# Nanobody variants against a 3CxxC-type domain-containing protein

The target is a 3CxxC-type domain-containing protein from the Colletotrichum acutatum species complex.

Target sequence: MAKRNSFNRSTGKKTSFTFPLLHAKVANAVNDHVIVVWVSIKTTQEPNNTHPTSVVGKFTCDNDACPNKTWTSGNVALQIQGYPGGGYNAVVYNQQCRVCKRLGIFSLNEDTYVDRIAYRLKKWAGVAMERPVYEKKGTPPHKKELCEGCKKGRCRAGFGDLNLY

Starting nanobody, the first template: QVQLQESGGGLVQPGGSLRLSCAASGFTFGDYPMSWVRQAPGEGREWVSTIDSSGGDTYYADSVEGRFTIARDNVKNTLYLLMDSLKSDDTAVYYCARTRERNGFFRPLYWGQGTQVTVSS

Predicted starting complex, target first:
């Protein structure tokens, strides 16, 4: 069934993304330990908790002539915000192609997104947990000048530590 | 000892209404947020609604917002769930839970025995 999609896309790409449809997976991952509700990023409420962290994702340059067509990052900026009433949202920040300087077309690793958010929500709620153990990945170093999260001060890359949960 | 006793469940036709009650004893009822949580057969528990200790703030799952109303009477130590426009998807055992808040998040920690709500299709 053909869907009518009358859109007028501008030439710009989004600097950030939200994934409200993944809320069901986040709610399942916190299980019945914590009551959680997705809150629109357009809320006028002030967050009572914030936590910058990272997820894994794959970017594709939209320049057909680009010699560096895709790249995977283990350091995609993620900002998690908590609100009264069990509310949260999460914003994932785009990156620029290192060759073309165009914003990427982003493909999220959903498992890392769900895992990072569920861990943080449980920690904020006071659920007893063990610290996660990281294995180092062979992904390229984080380049602050190409990261939209770093431009907005929403990226942990400036702290010199590995981006832990 | 915390005691929570739910009542008011039953069999109802789609589009019908029910009022659930939860009688609380063994603690200072007005000091605690309270929640309703439900569990359908073969499913995990699903949060339904939470009310703060004073009754001033109420919260609802998207699946029930606009149809269900949580209320409390701190004089009678009773929690209520008024359910309107019931659907077959609302069929579940409904539990009353004494809840703790931390950093704006709610943890239901003490549970009642539950009351069965069945919406015939």
């Amino acid at each position: 069934m053909a869907k009518r999609n009358s859109f007028n896309r501008s030439t710009g790409k989004k600097t950030s993304f939200t994934f409200p449809l993944l809320h069901a997976k986040v709610a399942n991952a916190v299980n019945d330990h914590v009551i959680v509700v997705w809150v629109s990023i357009k809320t006028t409420q002030e967050p009572n908790n914030t936590h910058p962290t990272s997820v894994v994702g794959k970017f594709t340059c939209d320049n057909d002539a680009c010699p560096n067509k895709t790249w995977t990052s283990g350091n995609v900026a993620l900002q998690i915000q908590g609100y009264p009433g069990g509310g949260y949202n999460a914003v994932v920040y785009n990156q620029q192609c290192r060759v073309c300087k165009r914003l990427g077309i982003f493909s999220l690793n959903e498992d890392t997104y769900v895992d990072r958010i569920a861990y943080r929500l449980k920690k904020w709620a006071g659920v007893a947990m063990e610290r996660p153990v990281y294995e180092k990945k062979g992904t390229p170093p984080h380049k602050k000048e190409l990261c939209e999260g770093c431009k907005k001060g929403r990226c942990r890359a400036g702290f010199g530590d590995l981006n832990l949960y | 000892q915390v005691q929570l006793q739910e009542s008011g469940g039953g069999l109802v036709q789609p589009g019908g209404s029910l009022r659930l009650s939860c009688a609380a004893s063994g603690f200072t009822f007005g000091d605690y947020p309270m929640s309703w949580v439900r569990q359908a057969p073969g499913e995990g528990r699903e949060w339904v609604s939470t009310i703060d200790s004073s009754g001033g703030d109420t919260y609802y799952a998207d699946s029930v917002e606009g149809r269900f109303t949580i209320a409390r009477d701190n004089v009678k130590n009773t929690l209520y769930l008024l359910m309107d426009s019931l659907k077959s998807d609302d069929t579940a055992v409904y539990y009353c839970a004494r809840t703790r808040e931390r950093n704006g998040f709610f943890r239901p920690l003490y549970w009642g025995q539950g009351t069965q709500v069945t919406v015939s299709s």

All structures and outcomes here are computed, not measured, and real binding may differ.

## R102S/F105Y

R102S/F105Y, in the binder's CDR3, scores below the template. In the template, R102 lies against target A125, and F105 sits among target V34, V36, G86, G87 and the helical residues L121, W124 and A125. The candidate has no reliable pose, but a tyrosine hydroxyl may suit this largely nonpolar pocket poorly.

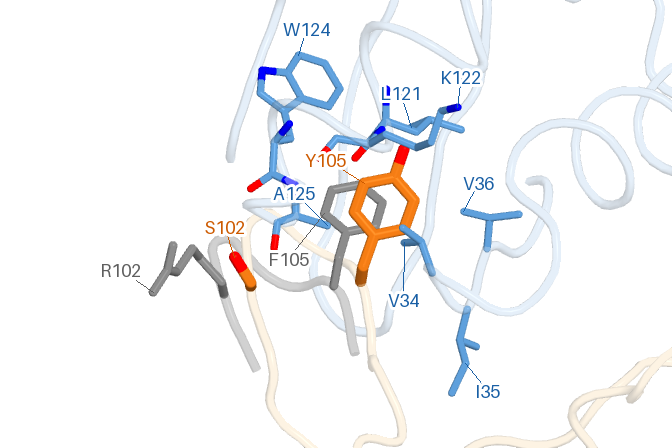
R102S/F105Y overlaid on the template's pose, with old side chains gray, new ones orange and target residues, including V34, L121 and W124, blue. Each close-up shows one of several predicted models, with close polar atoms joined by dashes; the text goes by what most predictions agree on, which may be fewer bonds.

## F105Y/P108T

F105Y/P108T comes out behind in the prediction. Both mutations add a hydroxyl at a nonpolar contact, since binder P108 rests on target I35. The new complex is uncertain, and the two effects cannot be separated.

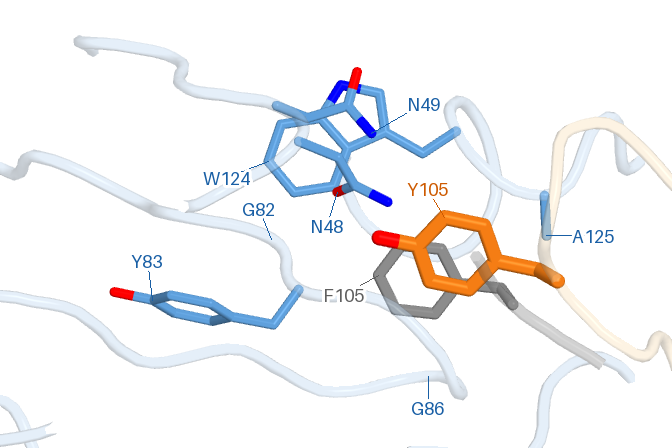
F105Y with target G82, Y83, W124 and A125.

## R107A/P108I

R107A/P108I, in CDR3, scores far above the template and replaces it. A107 gives up arginine's packing on target A125 and V127 and its hydrogen bond to the G126 backbone, and only grazes the surface. I108 keeps the contact with target I35, adds D32 and H33, and forms a backbone hydrogen bond with H33. Binder W111 also gains contact with target D32. Unlike proline, isoleucine has a backbone NH to donate, which may help, although neither mutation is tested alone.

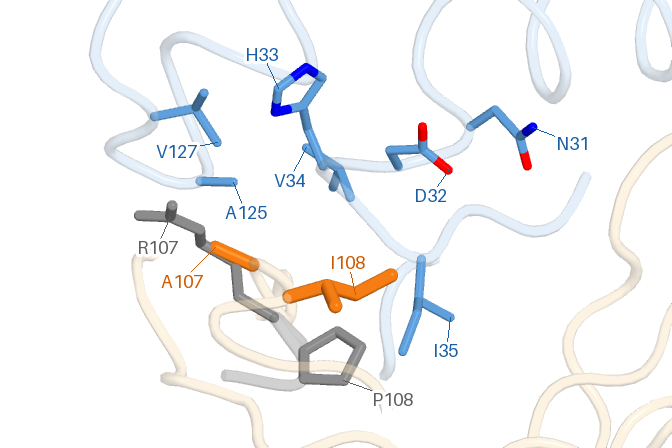
R107A/P108I with target D32, H33, I35, A125 and V127.

## T99R/G104M

The predicted effect of T99R/G104M, in CDR3, is strongly negative. In the template, T99 brushes target I35, and G104 hydrogen-bonds backbone to backbone with target G85 and G86. The candidate cannot be placed with confidence; long side chains may crowd these close approaches.

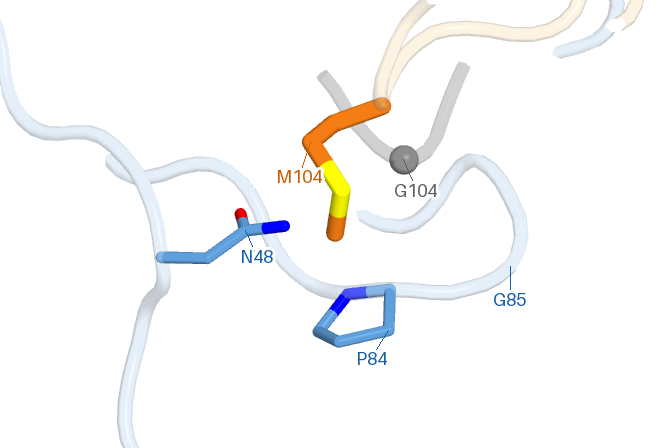
G104M overlaid on the template's pose near target N48, P84 and G85.

## N103G/F105L

N103G/F105L is far inferior by the score. Binder N103 hydrogen-bonds through its backbone to target N49 and through its side chain to the W124 backbone. Glycine removes that side chain, while leucine offers the pocket less surface than F105. Either could matter, but no dependable pose shows which.

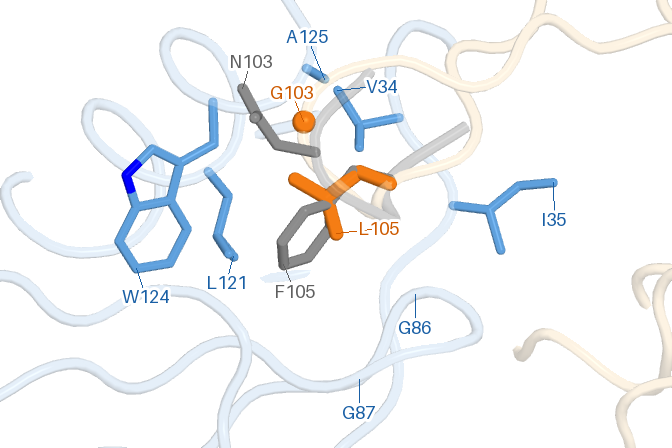
N103G/F105L with target V34, L121, W124 and A125.

## F105Y

F105Y alone is predicted to be strongly deleterious. The template's phenylalanine fits between target hydrophobic side chains and G82, G86 and G87, and adding just a hydroxyl leaves the binding mode unresolved. The pocket probably lacks the room or a hydrogen-bond partner for it.

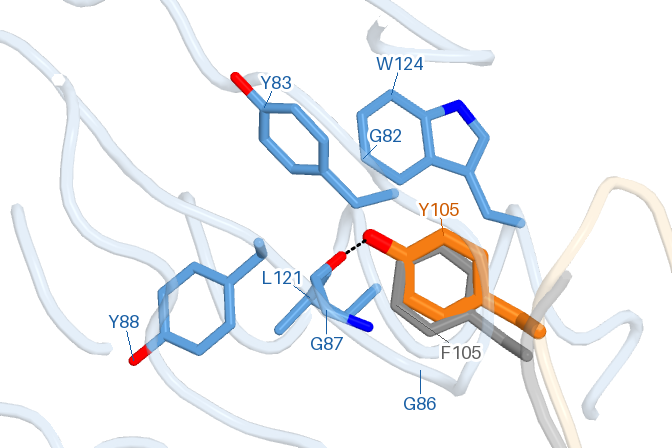
F105Y with target G82, G87, Y88, L121 and W124.

## R100S/G104E

R100S/G104E, in CDR3, comes out far behind. Serine is probably too short to keep R100's hydrogen bond to the target G126 backbone, and glutamate brings bulk and charge to where glycine meets target G85 and G86. Both explanations are inferred from the template, as the candidate's placement is uncertain.

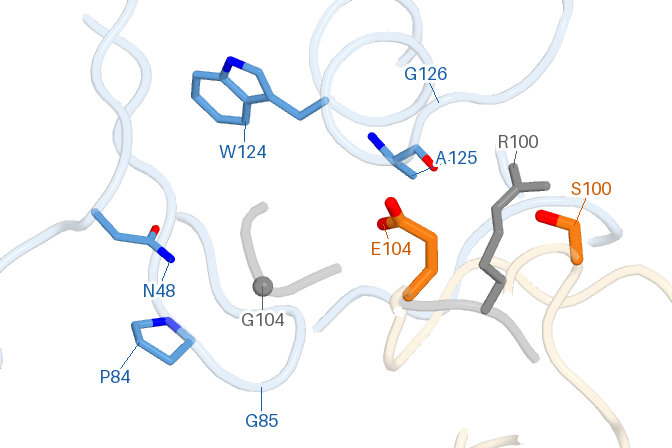
R100S/G104E overlaid on the template's pose near target N48, G85 and G126.

## D52T/N103Q

D52T/N103Q is predicted to be beneficial, and both mutations are carried forward. Position 52, in CDR2, has no consistent target contact before or after. Q103 retains the backbone hydrogen bond to target N49 and lies against W124 instead of bonding to its backbone. Binder I108 loses contact with target D32. The gain could reflect glutamine's longer reach or the removal of a negative charge.

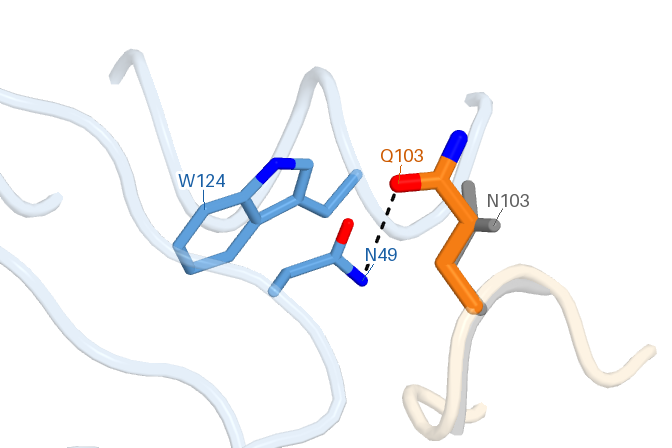
N103Q with target N49 and W124.

## R102M/F106M

R102M/F106M, in CDR3, scores far below the template. There, R102 contacts target A125 and G126, while F106 packs against target I35 and G85 and pairs with the I35 backbone. The methionines remove a charge and a flat ring together, and no trustworthy pose remains to distinguish their effects.

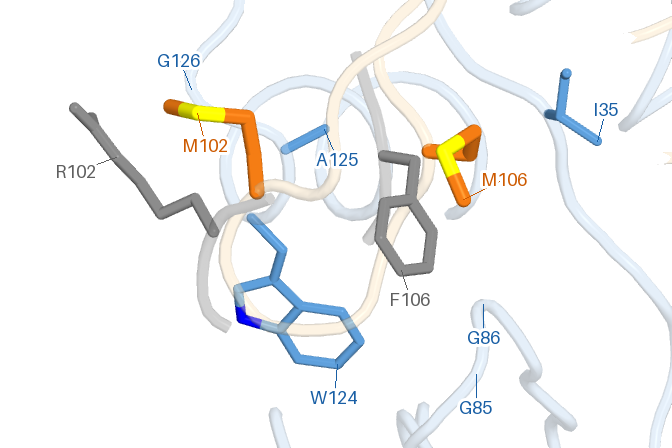
R102M/F106M with target I35, G85, A125 and G126.

## Q103N/A107G

Q103N/A107G has a strongly negative predicted effect. N103 keeps its contacts with target N49 and W124 and regains the hydrogen bond to the W124 backbone, while G107 loses only a faint contact with target V127. These changes do not explain so large a drop, though glycine may make CDR3 too flexible.

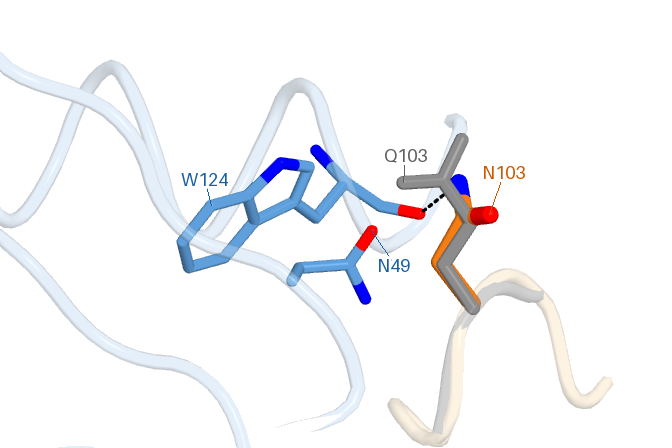
Q103N with target N49 and W124.

## F105L/F106L

By the score, F105L/F106L is far inferior. Leucines replace the rings that occupy the target's L121 and W124 pocket and cover I35 and G85, and the complex is no longer well defined. Hydrophobicity alone appears insufficient for this pair; aromatic size and shape probably matter.

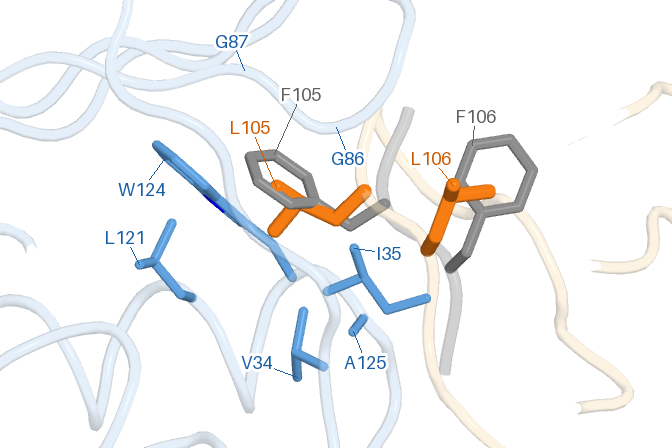
F105L/F106L with target V34, I35, L121 and W124.

## F106M

On its own, F106M comes out far behind in the prediction. M106 preserves the backbone hydrogen bond and packing with target I35 but loses G85. Binder W47 and Y59 also lose target V37 and G85, respectively, while binder V37 gains target I35 and binder R45 gains target N31. The ring thus seems to help seat the surrounding interface.

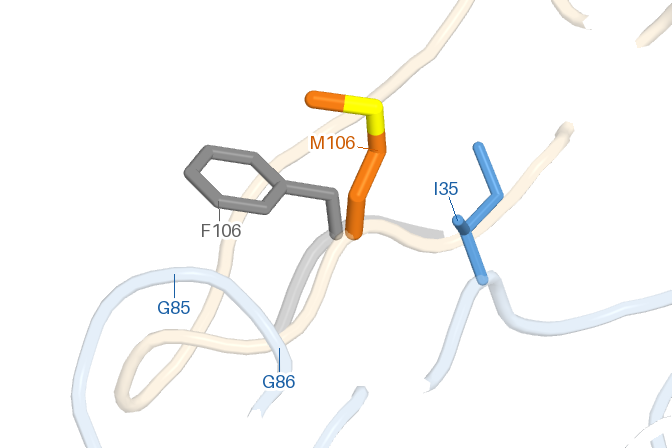
F106M with target I35, G85 and G86.

## T99Y/A107L

T99Y/A107L is predicted to be highly deleterious. Both mutations enlarge residues that only skim the target, T99 at target I35 and A107 near target H33, V34, A125 and V127. Light contact need not mean spare room, although crowding remains a conjecture without a reliable pose.

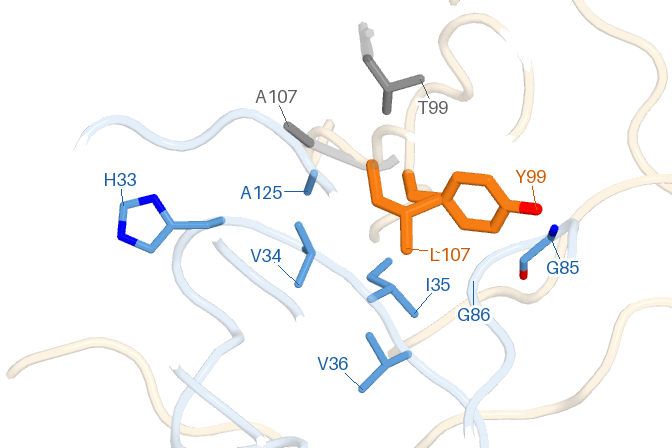
T99Y/A107L with target H33, V34, I35 and A125.

## T50I/A107R

T50I/A107R scores below the template. I50, in CDR2, turns a glancing contact with target I35 into packing, and R107 again reaches target V127 and the G126 backbone. However, binder R100 loses its bond to target G126, and binder F106 its packing on target I35. The new side chains may displace existing contacts by competing for the same partners.

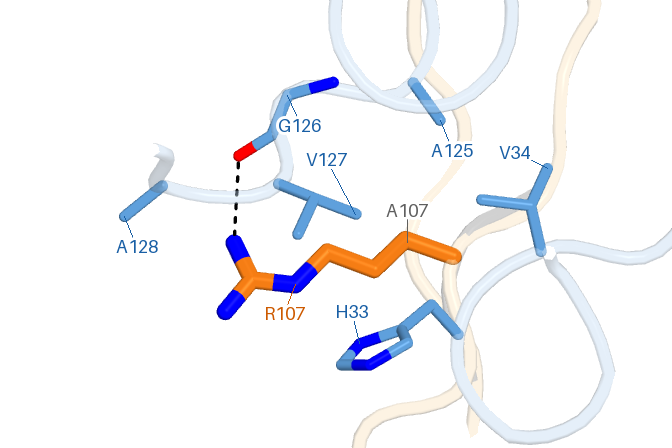
A107R with target A125, G126 and V127.

## R102M/I108S

For R102M/I108S, the predicted effect is large and negative. Methionine removes the binder's charge beside target A125 and G126, and serine removes the branched nonpolar group that covers target I35. The pose is uncertain, and neither loss can be singled out.

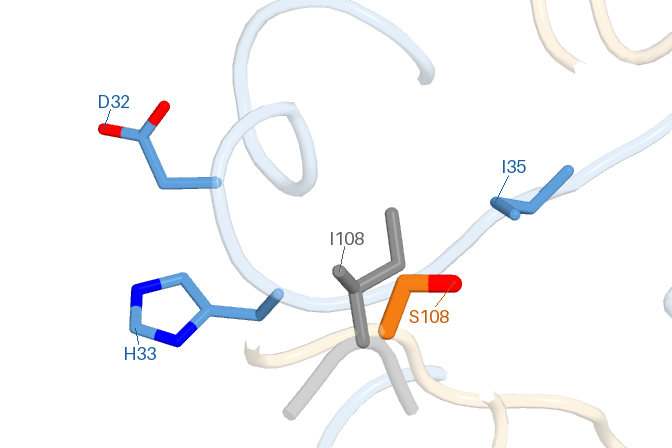
I108S with target D32, H33 and I35.

## D57T

D57T, in CDR2, comes out ahead in the prediction and joins the template. Neither residue makes a persistent target contact, so contacts do not explain the gain. An indirect effect of charge or loop conformation is possible.

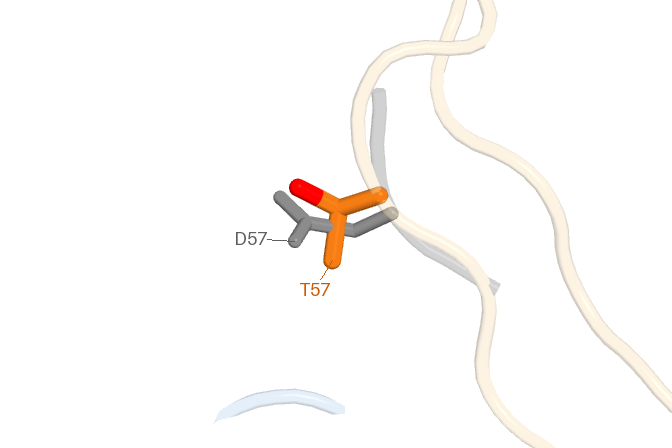
D57T, with no target residue near enough to be drawn.

## I108V

I108V is predicted to be neutral, and the template keeps isoleucine. Valine preserves the backbone hydrogen bond with target H33 and the packing on H33 and I35, while binder F105 gains contact with target V36. The smaller branched side chain appears sufficient.

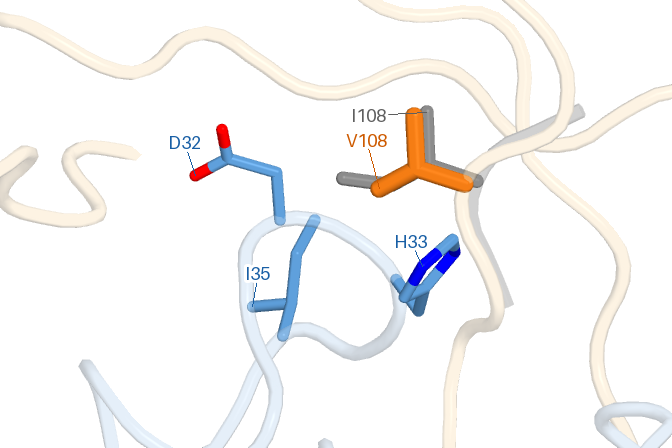
I108V with target D32, H33 and I35.

## R107A/P108I/D52T/N103Q/D57T

The best design overall carries these five mutations and scores far above the starting nanobody, with a confidently predicted interface.

Final sequence: QVQLQESGGGLVQPGGSLRLSCAASGFTFGDYPMSWVRQAPGEGREWVSTITSSGGTTYYADSVEGRFTIARDNVKNTLYLLMDSLKSDDTAVYYCARTRERQGFFAILYWGQGTQVTVSS

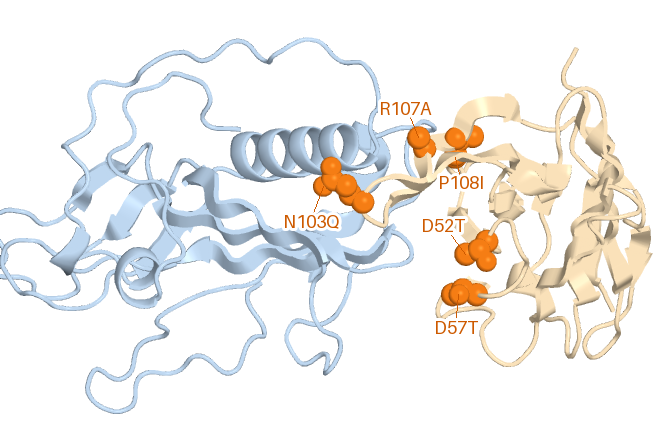
The final complex, with the target pale blue, the binder pale orange and the side chains that differ from the start as orange spheres.

The predictions favor an interface carried by CDR3. Phenylalanine is preferred both at 105, in the pocket lined by target V34, L121, W124 and A125, and at 106, against target I35 and G85. Backbone hydrogen bonds join binder Q103, G104, F106 and I108 to target loops. Position 108 suits isoleucine or valine. Glycine at 104, alanine at 107, glutamine at 103 and arginines at 100 and 102, beside target A125 and G126, are also favored, though only on the evidence of paired mutations.

Outside CDR3, binder R45 forms a salt bridge with target D32, which binder W111 also contacts. Binder W47 covers target I35 and V37, and binder Y59 covers target P84 and G85; these supporting positions are untested. Threonine is preferred to aspartate at binder position 57, and possibly at 52.

The predictions most clearly disfavor tyrosine at 105 and methionine at 106. More tentatively, they argue against bulky side chains at 99, 104 and 107, glycine at 103 or 107, and proline or a small polar residue at 108.